Antibody designs against a Paenibacillus HPr family phosphocarrier protein

Target sequence: MRVHEFAVKEQLSREQLVHISTEASRFSSTITITYSIGESEHRIDVKSLLGMMLMIVVPGSTIRMTAAGEDDLEALEYLIPMLEGSGQYLTTD

Starting Fv (heavy chain H:, light chain L:, each numbered sequentially): VH: QVQLVQSGAEVKKPGASVKVSCKASGYTFEESDFSWVRQAPGQGIEWMGWIEGDSGDTNYAQKVQGRVTMTTDRSTSTAYMDLRSLRSDDTAVYYCARSGYDKGKSVSEYSGMAVWGQGTTVTVSS VL: DVVMTQSPLSLPVTLGQPASISCRSSQSLLRRFGIIYLNWFQQRPGQSPRRLIYKASKRASGVPDRFSGSGSGTDFTLKISRVEAEDVGFYYCMQSLGKTYTFGGGTKVEIK

A model of the two together, with the target as the first chain:
């Protein structure tokens, strides 16, 4: 299992969310995002487009991505760049 | 600045146990995986196993399976390696090393065994 | 386990001259999307190992550009373009994919 906590991009289009979820489905690993709003913890399957669209409601927030399975490292190395923001307002992204 | 500081040298007799500690600082402990390796005098590096900082799940090298236990203590940010039933050929320098994502870059990147402890000499002799 | 084989075991070199170390894996280290999970480490006398190269060809932070890595699949090479006195020590390759890491047997670099 591999884990990384990072800030999400300020802007992700519907097309980008479809792409991320589709690309995530190419890996055999279970891929989840967890984050907190207040005291509530939320868990999303990255392979679920509906789940992803519900998560990207607060751009720039910090999330934790976990991958578990044979290709877990490959999955995170491929997917994190599609989601990770700089933690500030992006001028080129 | 990720740092790994290990416990001091140990002298043991055959049949005893040794527990080496590796205190981590400068990163999130639960995002880290810790490997343990050893190096006998004049020999190469032998990987002994690893432990996941988040789950505590372990994977041990076949040669030491059954004699080694790796644990973590999240409250102290410390990883431990316990080697039992010591033999003279267990005499080595024992290292911990961290794998995980680096912070402080615009793009995160996974680093395999990028940061090493200073080593702990374990001598097993009668 | 993936077996890592290094050659040569001992490499006497002349200062200022190039040096080359080979590493072979028993299985391909090339994974999906072109990622290669091969690392090179340097261990100077009396010191802990430090990482030089990761992903077969990427230099770790703070590593001089005289160090370079190449190769794919099962065959890998570490090169030092101009050997300096501080390069004396042991060099190891390591595979880092999956949950069982393995090291090569090591190469001792020493000045003639």
């Amino acid at each position: 299992m591999r884990v990384h906590e990072f800030a999400v991009k300020e802007q992700l289009s519907r097309e980008q969310l479809v792409h991320i979820s589709t690309e995530a489905s190419r890996f055999s690993s279970t891929i989840t995002i967890t984050y907190s709003i207040g005291e509530s913890e939320h868990r999303i399957d990255v392979k679920s487009l509906l789940g992803m669209m519900l998560m990207i409601v607060v751009p720039g927030s910090t999330i934790r991505m976990t991958a578990a399975g044979e290709d877990d490292l490959e999955a995170l190395e491929y997917l994190i760049p599609m989601l990770e923001g700089s933690g500030q307002y992006l001028t080129t992204d | 600045q990720v740092q790994l500081v290990q416990s001091g040298a140990e002298v043991k007799k055959p049949g005893a146990s040794v527990k080496v500690s590796c205190k981590a600082s400068g990163y999130t402990f639960e995002e880290s995986d810790f490997s343990w390796v050893r190096q006998a005098p004049g020999q190469g590096i032998e990987w002994m196993g690893w432990i996941e900082g988040d789950s505590g799940d372990t994977n041990y090298a076949q040669k030491v399976q059954g004699r080694v236990t790796m644990t973590t203590d999240r409250s102290t940010s410390t990883a431990y390696m316990d080697l039992r039933s010591l033999r003279s050929d267990d005499t080595a320098v024992y290292y911990c090393a961290r794998s995980g994502y680096d912070k402080g870059k615009s793009v995160s990147e996974y680093s395999g065994m990028a940061v090493w402890g200073q080593g702990t000499t374990v001598t097993v002799s009668s | 386990d993936v077996v890592m084989t290094q050659s040569p075991l001992s490499l006497p070199v002349t200062l200022g001259q190039p040096a080359s170390i080979s590493c072979r894996s028993s299985q391909s280290l090339l994974r999906r999307f072109g990622i290669i999970y091969l690392n090179w480490f340097q261990q100077r006398p009396g010191q802990s190992p430090r990482r030089l190269i990761y992903k077969a060809s990427k230099r770790a932070s703070g590593v001089p550009d005289r160090f370079s890595g190449s190769g794919s699949g099962t065959d890998f090479t570490l090169k030092i373009s101009r050997v300096e006195a501080e390069d004396v020590g042991f060099y190891y390759c390591m595979q880092s994919l999956g949950k069982t890491y393995t090291f090569g047997g090591g190469t001792k670099v020493e000045i003639k």

All structures and binding effects here come from computed models of the complex, not from measurement.

Design 1. In CDR-H2, H:E52 rests against target M1 and hydrogen-bonds to its backbone. Is H:E52L a gain, a loss or neutral for binding? Prediction: a loss against the starting design, the incumbent. No reliable pose emerges. Leucine cannot make that hydrogen bond, and perhaps nothing in this background compensates.

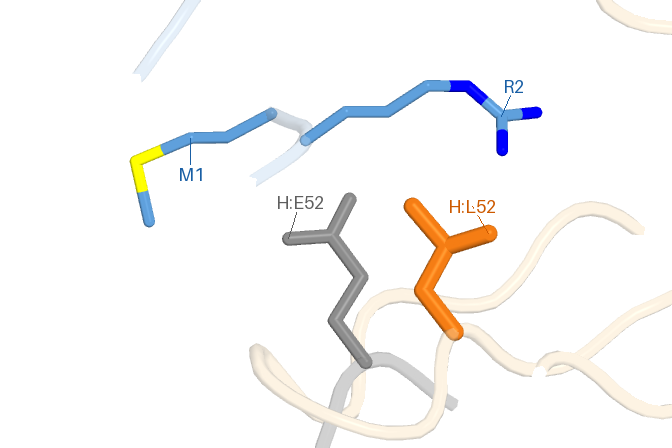
H:E52L near target M1 and R2, with the old side chain gray, the new one orange and target residues blue. In every panel, a dashed line is a polar contact in that particular model; the text counts only contacts that most of the models share.

Design 2. H:S108 in CDR-H3 hydrogen-bonds to target H4 and E84, and L:Y37 packs against target L73 and E74. H:E30 and H:S55 only graze the target. Are H:E30G, H:S55G, H:S108R and L:Y37N together likely to strengthen binding? Prediction: no, they probably weaken it greatly. The docking is uncertain. Arginine may crowd the serine's site, while asparagine offers less packing surface than tyrosine.

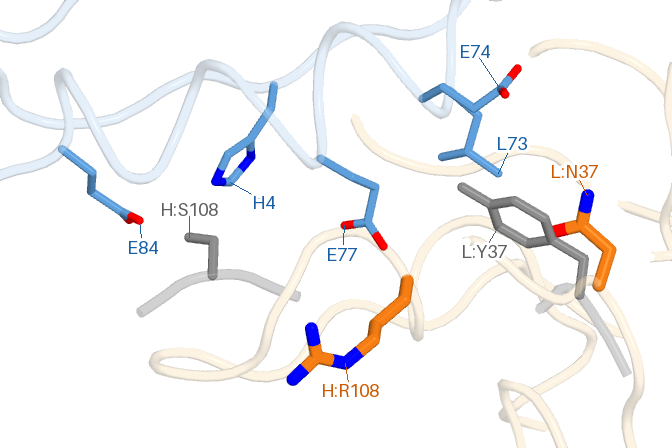
H:S108R and L:Y37N laid onto the incumbent's pose, with target H4, L73, E74 and E84.

Design 3. H:Y101 in CDR-H3 lies against target H4, L76 and I80, and L:F33 against target R26, F27 and Y78. H:V107 and L:K99 make marginal contact. Do H:Y101R, H:V107R, L:F33V and L:K99F weaken or strengthen the grip? Prediction: they weaken it sharply. No pose is convincing. Two rings are lost, and a charge beside leucine and isoleucine is plausibly costly.

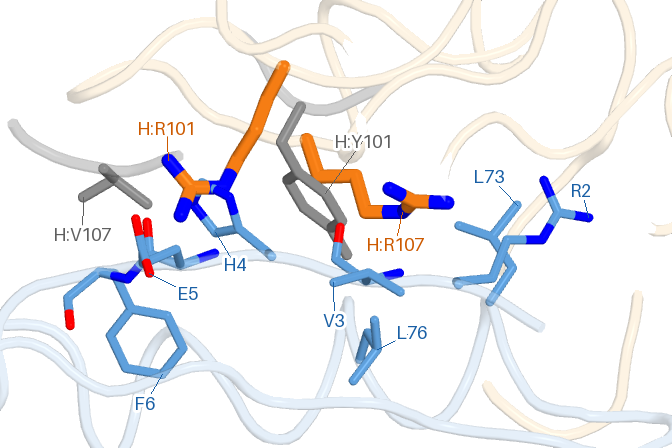
H:Y101R and H:V107R laid onto the incumbent's pose, with target H4, L73 and L76.

Design 4. H:S108 bonds to target H4 and E84, L:Y37 leans on the target helix at L73 and E74, and L:K99 brushes target M1 and D72. Were the binder to carry H:S108T, L:Y37S and L:K99I, how would it fare? Prediction: likely far worse than the incumbent. Its placement is unresolved. Threonine keeps a hydroxyl, but its extra methyl may fit poorly, or the lost ring or charge may matter more.

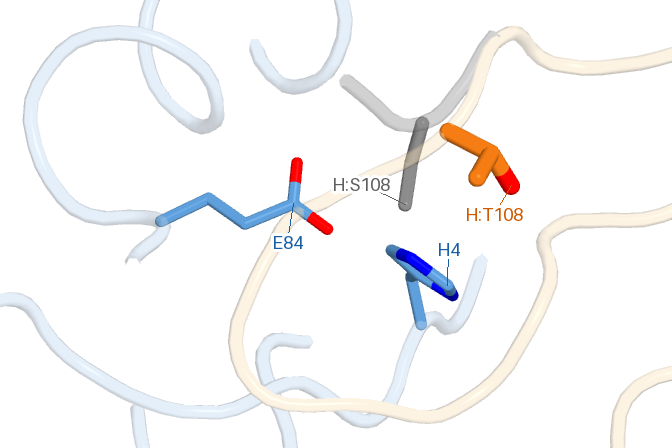
H:S108T laid onto the incumbent's pose, with target H4 and E84.

Design 5. L:R32 in CDR-L1 hydrogen-bonds to the backbone of target R26, near that residue's like charge. L:Y101 grazes target R2, and H:E109 has no lasting contact. Does combining H:E109R, L:R32G and L:Y101S enhance binding? Prediction: no, it reduces binding greatly. No dependable pose appears. These few contacts explain little, though the changes could disturb loop shape.

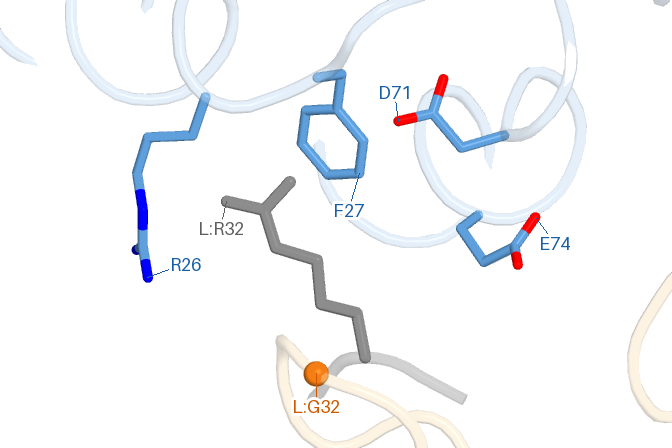
L:R32G with target R26, F27, D71 and E74.

Design 6. H:D54 touches target M1 and V3, and H:Y101 covers target H4, L76 and I80. H:S106 skims target E84, while L:S96 has no regular partner. Is the set H:D54R, H:Y101P, H:S106V and L:S96H a gain, a loss or neutral? Prediction: a large loss. The complex is poorly defined. Proline removes the aromatic surface and may distort CDR-H3, though its share cannot be isolated.

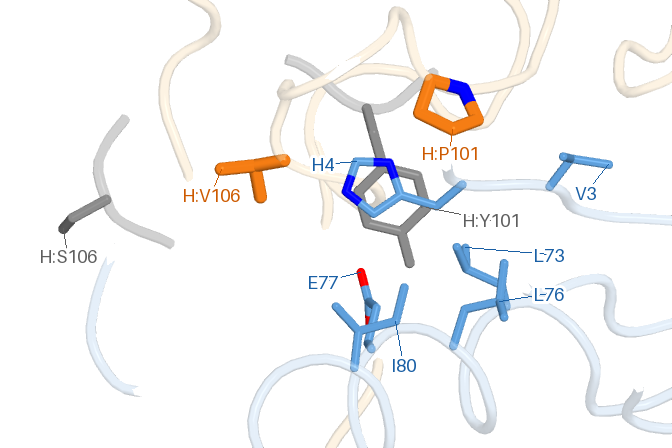
H:Y101P and H:S106V with target H4, L76 and I80.

Design 7. H:Y110 in CDR-H3 hydrogen-bonds to target R2 and packs against it and L73. L:R32 bonds to target R26, L:F33 meets target R26, F27 and Y78, and L:S96 lacks steady contact. Are H:Y110F, L:R32K, L:F33H and L:S96A likely to strengthen binding? Prediction: no, they probably weaken it. Phenylalanine lacks the hydroxyl for bonding to target R2, but without a trustworthy pose the cause remains open.

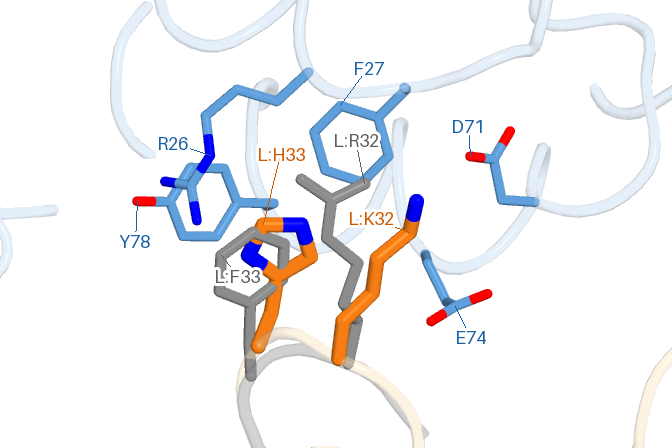
L:F33H and L:R32K with target R26, F27, E74 and Y78.

Design 8. H:D33 grazes target M1 and R2, and H:E52 bonds to the M1 backbone. H:Y101 and L:Y37 both press on the target helix. Do H:D33N, H:E52D, H:Y101L and L:Y37N weaken or strengthen the grip? Prediction: they weaken it severely. The pose is unreliable. Two broad rings give way to smaller side chains, and a negative charge near target R2 disappears, any of which could contribute.

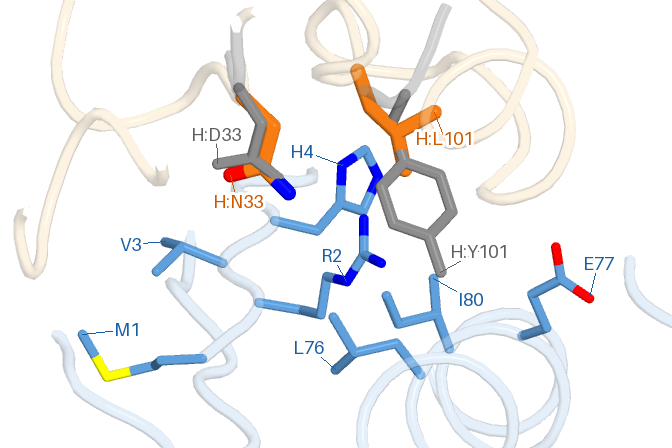
H:Y101L and H:D33N with target R2, H4, L76 and I80.

Design 9. H:E52 and L:R32 bond to the target backbone at M1 and R26, respectively. H:S55 brushes target M1, and L:I35 brushes target E77. How would a binder carrying H:E52R, H:S55N, L:R32I and L:I35V fare? Prediction: likely worse than the incumbent. No clear docking results. One possible reason is repulsion between H:R52 and the target's positive amino-terminal region, which includes R2.

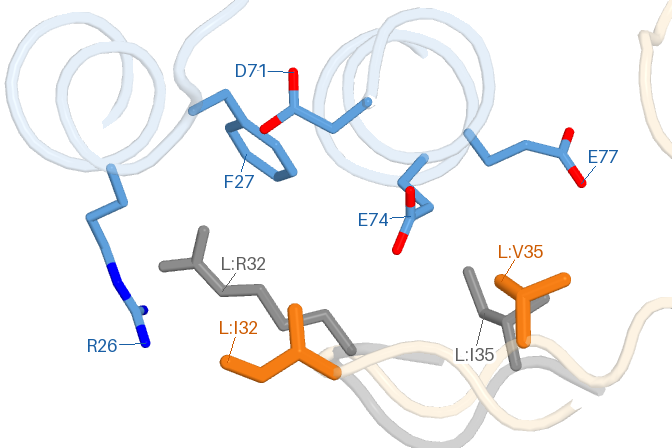
L:R32I and L:I35V laid onto the incumbent's pose, with target R26, F27 and E77.

Design 10. H:E31 in CDR-H1 lies along the target strand, hydrogen-bonding to H4 and the E5 backbone. H:E52 bonds to target M1, H:S108 bonds to target H4 and E84, and H:K103 skims target E5. Does combining H:E31F, H:E52L, H:K103D and H:S108N enhance binding? Prediction: no, it reduces binding. The pose is in doubt. Both hydrogen-bond partners of target H4 change at once, which may loosen the hold on the strand.

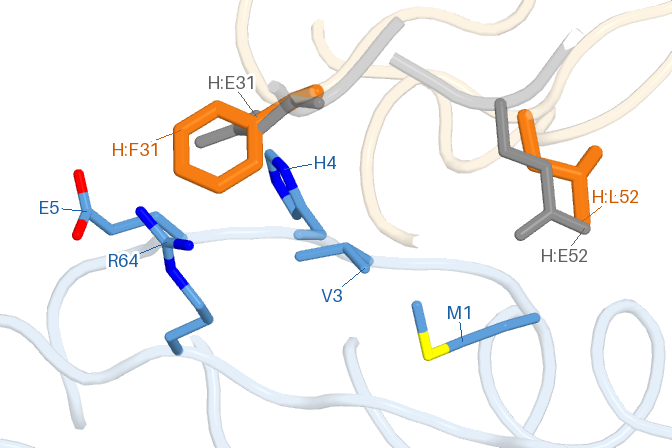
H:E31F and H:E52L laid onto the incumbent's pose, with target M1, V3, H4 and E5.

Design 11. H:E52 bonds to target M1, and H:Y101 packs against target H4, L76 and I80. H:V107 grazes target E84, and L:F33 meets target R26, F27 and Y78. Is the set H:E52L, H:Y101F, H:V107Q and L:F33H a gain, a loss or neutral? Prediction: a gain, and all four changes enter the new incumbent. H:F101 adds packing with target L73 and E77, suggesting that a plain ring suits this largely hydrophobic patch. H:L52 rests on target R2, H:Q107 on S86, and L:H33 on F27, E74 and Y78. Elsewhere, H:D57 and L:K99 gain hydrogen bonds to the target backbone, while a few packing contacts lapse. Since H:E52L alone was unfavorable, context evidently matters, and no single change earns the credit.

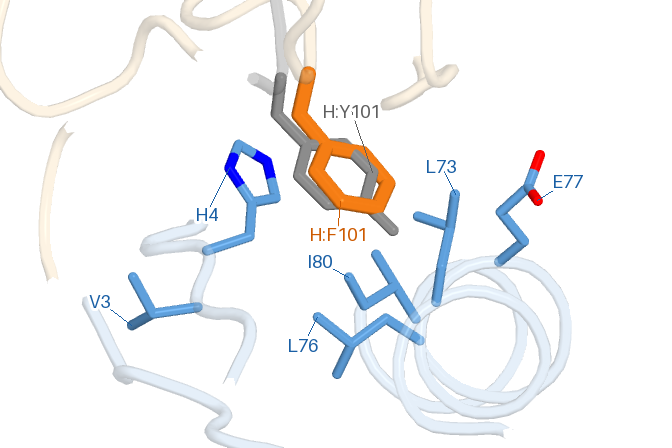
H:Y101F with target H4, L73, L76, E77 and I80.

Design 12. H:F101 spans target H4, L73, L76, E77 and I80. H:Q107 touches target S86, and H:S55 skims target M1. Are H:S55G, H:F101Y and H:Q107A likely to strengthen binding? Prediction: no, they probably weaken it, so the incumbent stays. H:Y101 hydrogen-bonds to the backbone of target E77 but no longer packs against E77 or L73. H:A107 only grazes target E84 and Y89, and H:G55 has no lasting contact. The added bond apparently cannot repay the lost packing.

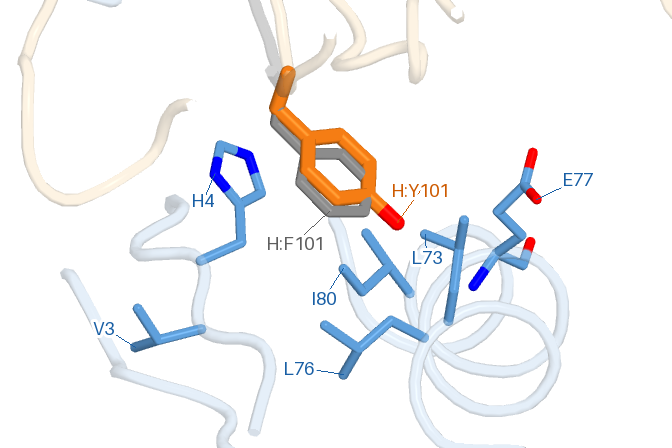
H:F101Y with target H4, L73, L76, E77 and I80.

Design 13. H:Y110 bonds to target R2 and packs against L73 and E77. L:I35 in CDR-L1 also touches target E77, while H:G112 in CDR-H3 has no regular contact. Do H:Y110F, H:G112Y and L:I35R weaken or strengthen the grip? Prediction: they strengthen it, and all three join the incumbent. H:F110 keeps the packing but loses the R2 bond. H:Y112 packs against target L73 and hydrogen-bonds to E77, with which L:R35 forms a salt bridge. H:Q107 gains a bond to the target P81 backbone, while H:D54, H:D57 and L:Y37 each lose a contact. Covering the helix's leucine while pairing its glutamate probably outweighs these losses.

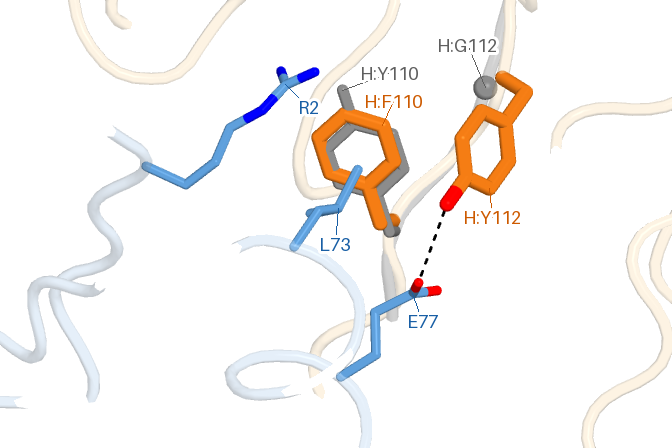
H:Y110F and H:G112Y with target R2, L73 and E77.

Design 14. L:R32 now only brushes target R26. Were the binder to carry L:R32M, how would it fare? Prediction: likely better than the incumbent, which it replaces. Methionine makes no steady contact, and H:Q107 stops packing against target E84, so contacts do not explain the gain. Removing a positive charge near target R26 may help. The earlier neutral replacements here came with other changes and cannot test that idea.

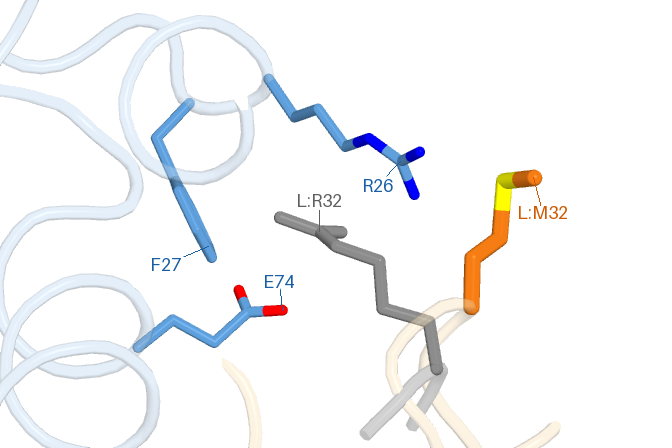
L:R32M with target R26, F27 and E74.

Design 15. H:E109 in CDR-H3 has no lasting contact with the target. Does H:E109S enhance binding? Prediction: no, binding is essentially unaltered, and the change is not kept. Serine also stays clear of the target, which likely explains why the swap matters so little.

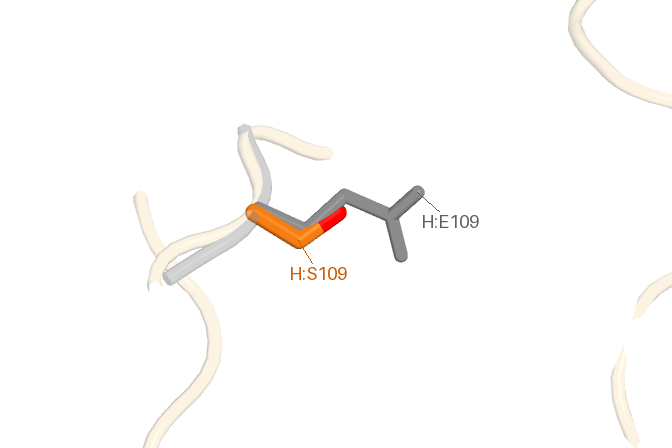
H:E109S, with no target residue near enough to draw.

The best overall is design 14, which has a confidently modelled interface and is predicted to bind far better than the start. It carries H:E52L, H:Y101F, H:V107Q, H:Y110F, H:G112Y, L:R32M, L:F33H and L:I35R.

Final sequence: VH: QVQLVQSGAEVKKPGASVKVSCKASGYTFEESDFSWVRQAPGQGIEWMGWILGDSGDTNYAQKVQGRVTMTTDRSTSTAYMDLRSLRSDDTAVYYCARSGFDKGKSQSEFSYMAVWGQGTTVTVSS VL: DVVMTQSPLSLPVTLGQPASISCRSSQSLLRMHGRIYLNWFQQRPGQSPRRLIYKASKRASGVPDRFSGSGSGTDFTLKISRVEAEDVGFYYCMQSLGKTYTFGGGTKVEIK

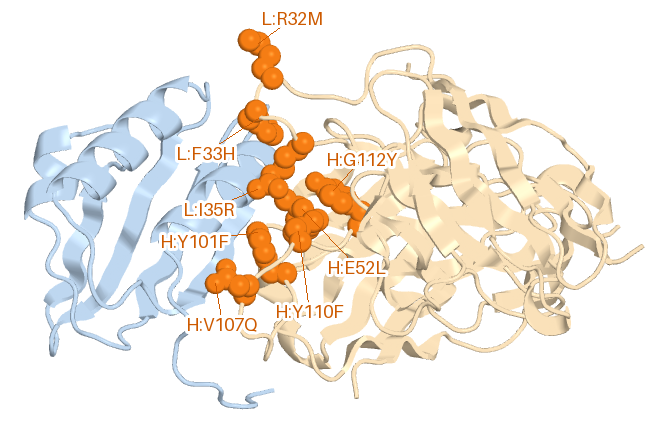
The whole final complex, with the target pale blue, the binder pale orange and side chains that differ from the start as orange spheres.

The predictions favor aromatic cover for the target helix: H:F101 over L73, L76 and I80, with H:F110 and H:Y112 over L73 and E77. The helix's acids suit hydrogen-bond donors and positive charges. H:Y112 and L:Y37 bond to target E77, and L:R35 to its backbone. L:R31 and L:H33 engage target E74, and L:K99 pairs with target D72. On the neighboring strand, the models favor keeping H:E31 and the small H:S108 bonded to target H4, with the serine also holding target E84. Target R2 takes a salt bridge from H:D33 and packing from H:L52.

The predictions argue against a positive charge at L:32, against H:E52L on its own, and against combinations that remove the ring at H:101 or L:37 or replace H:S108. Most changes were made in groups, so these preferences are firmer for the combinations than for any one residue.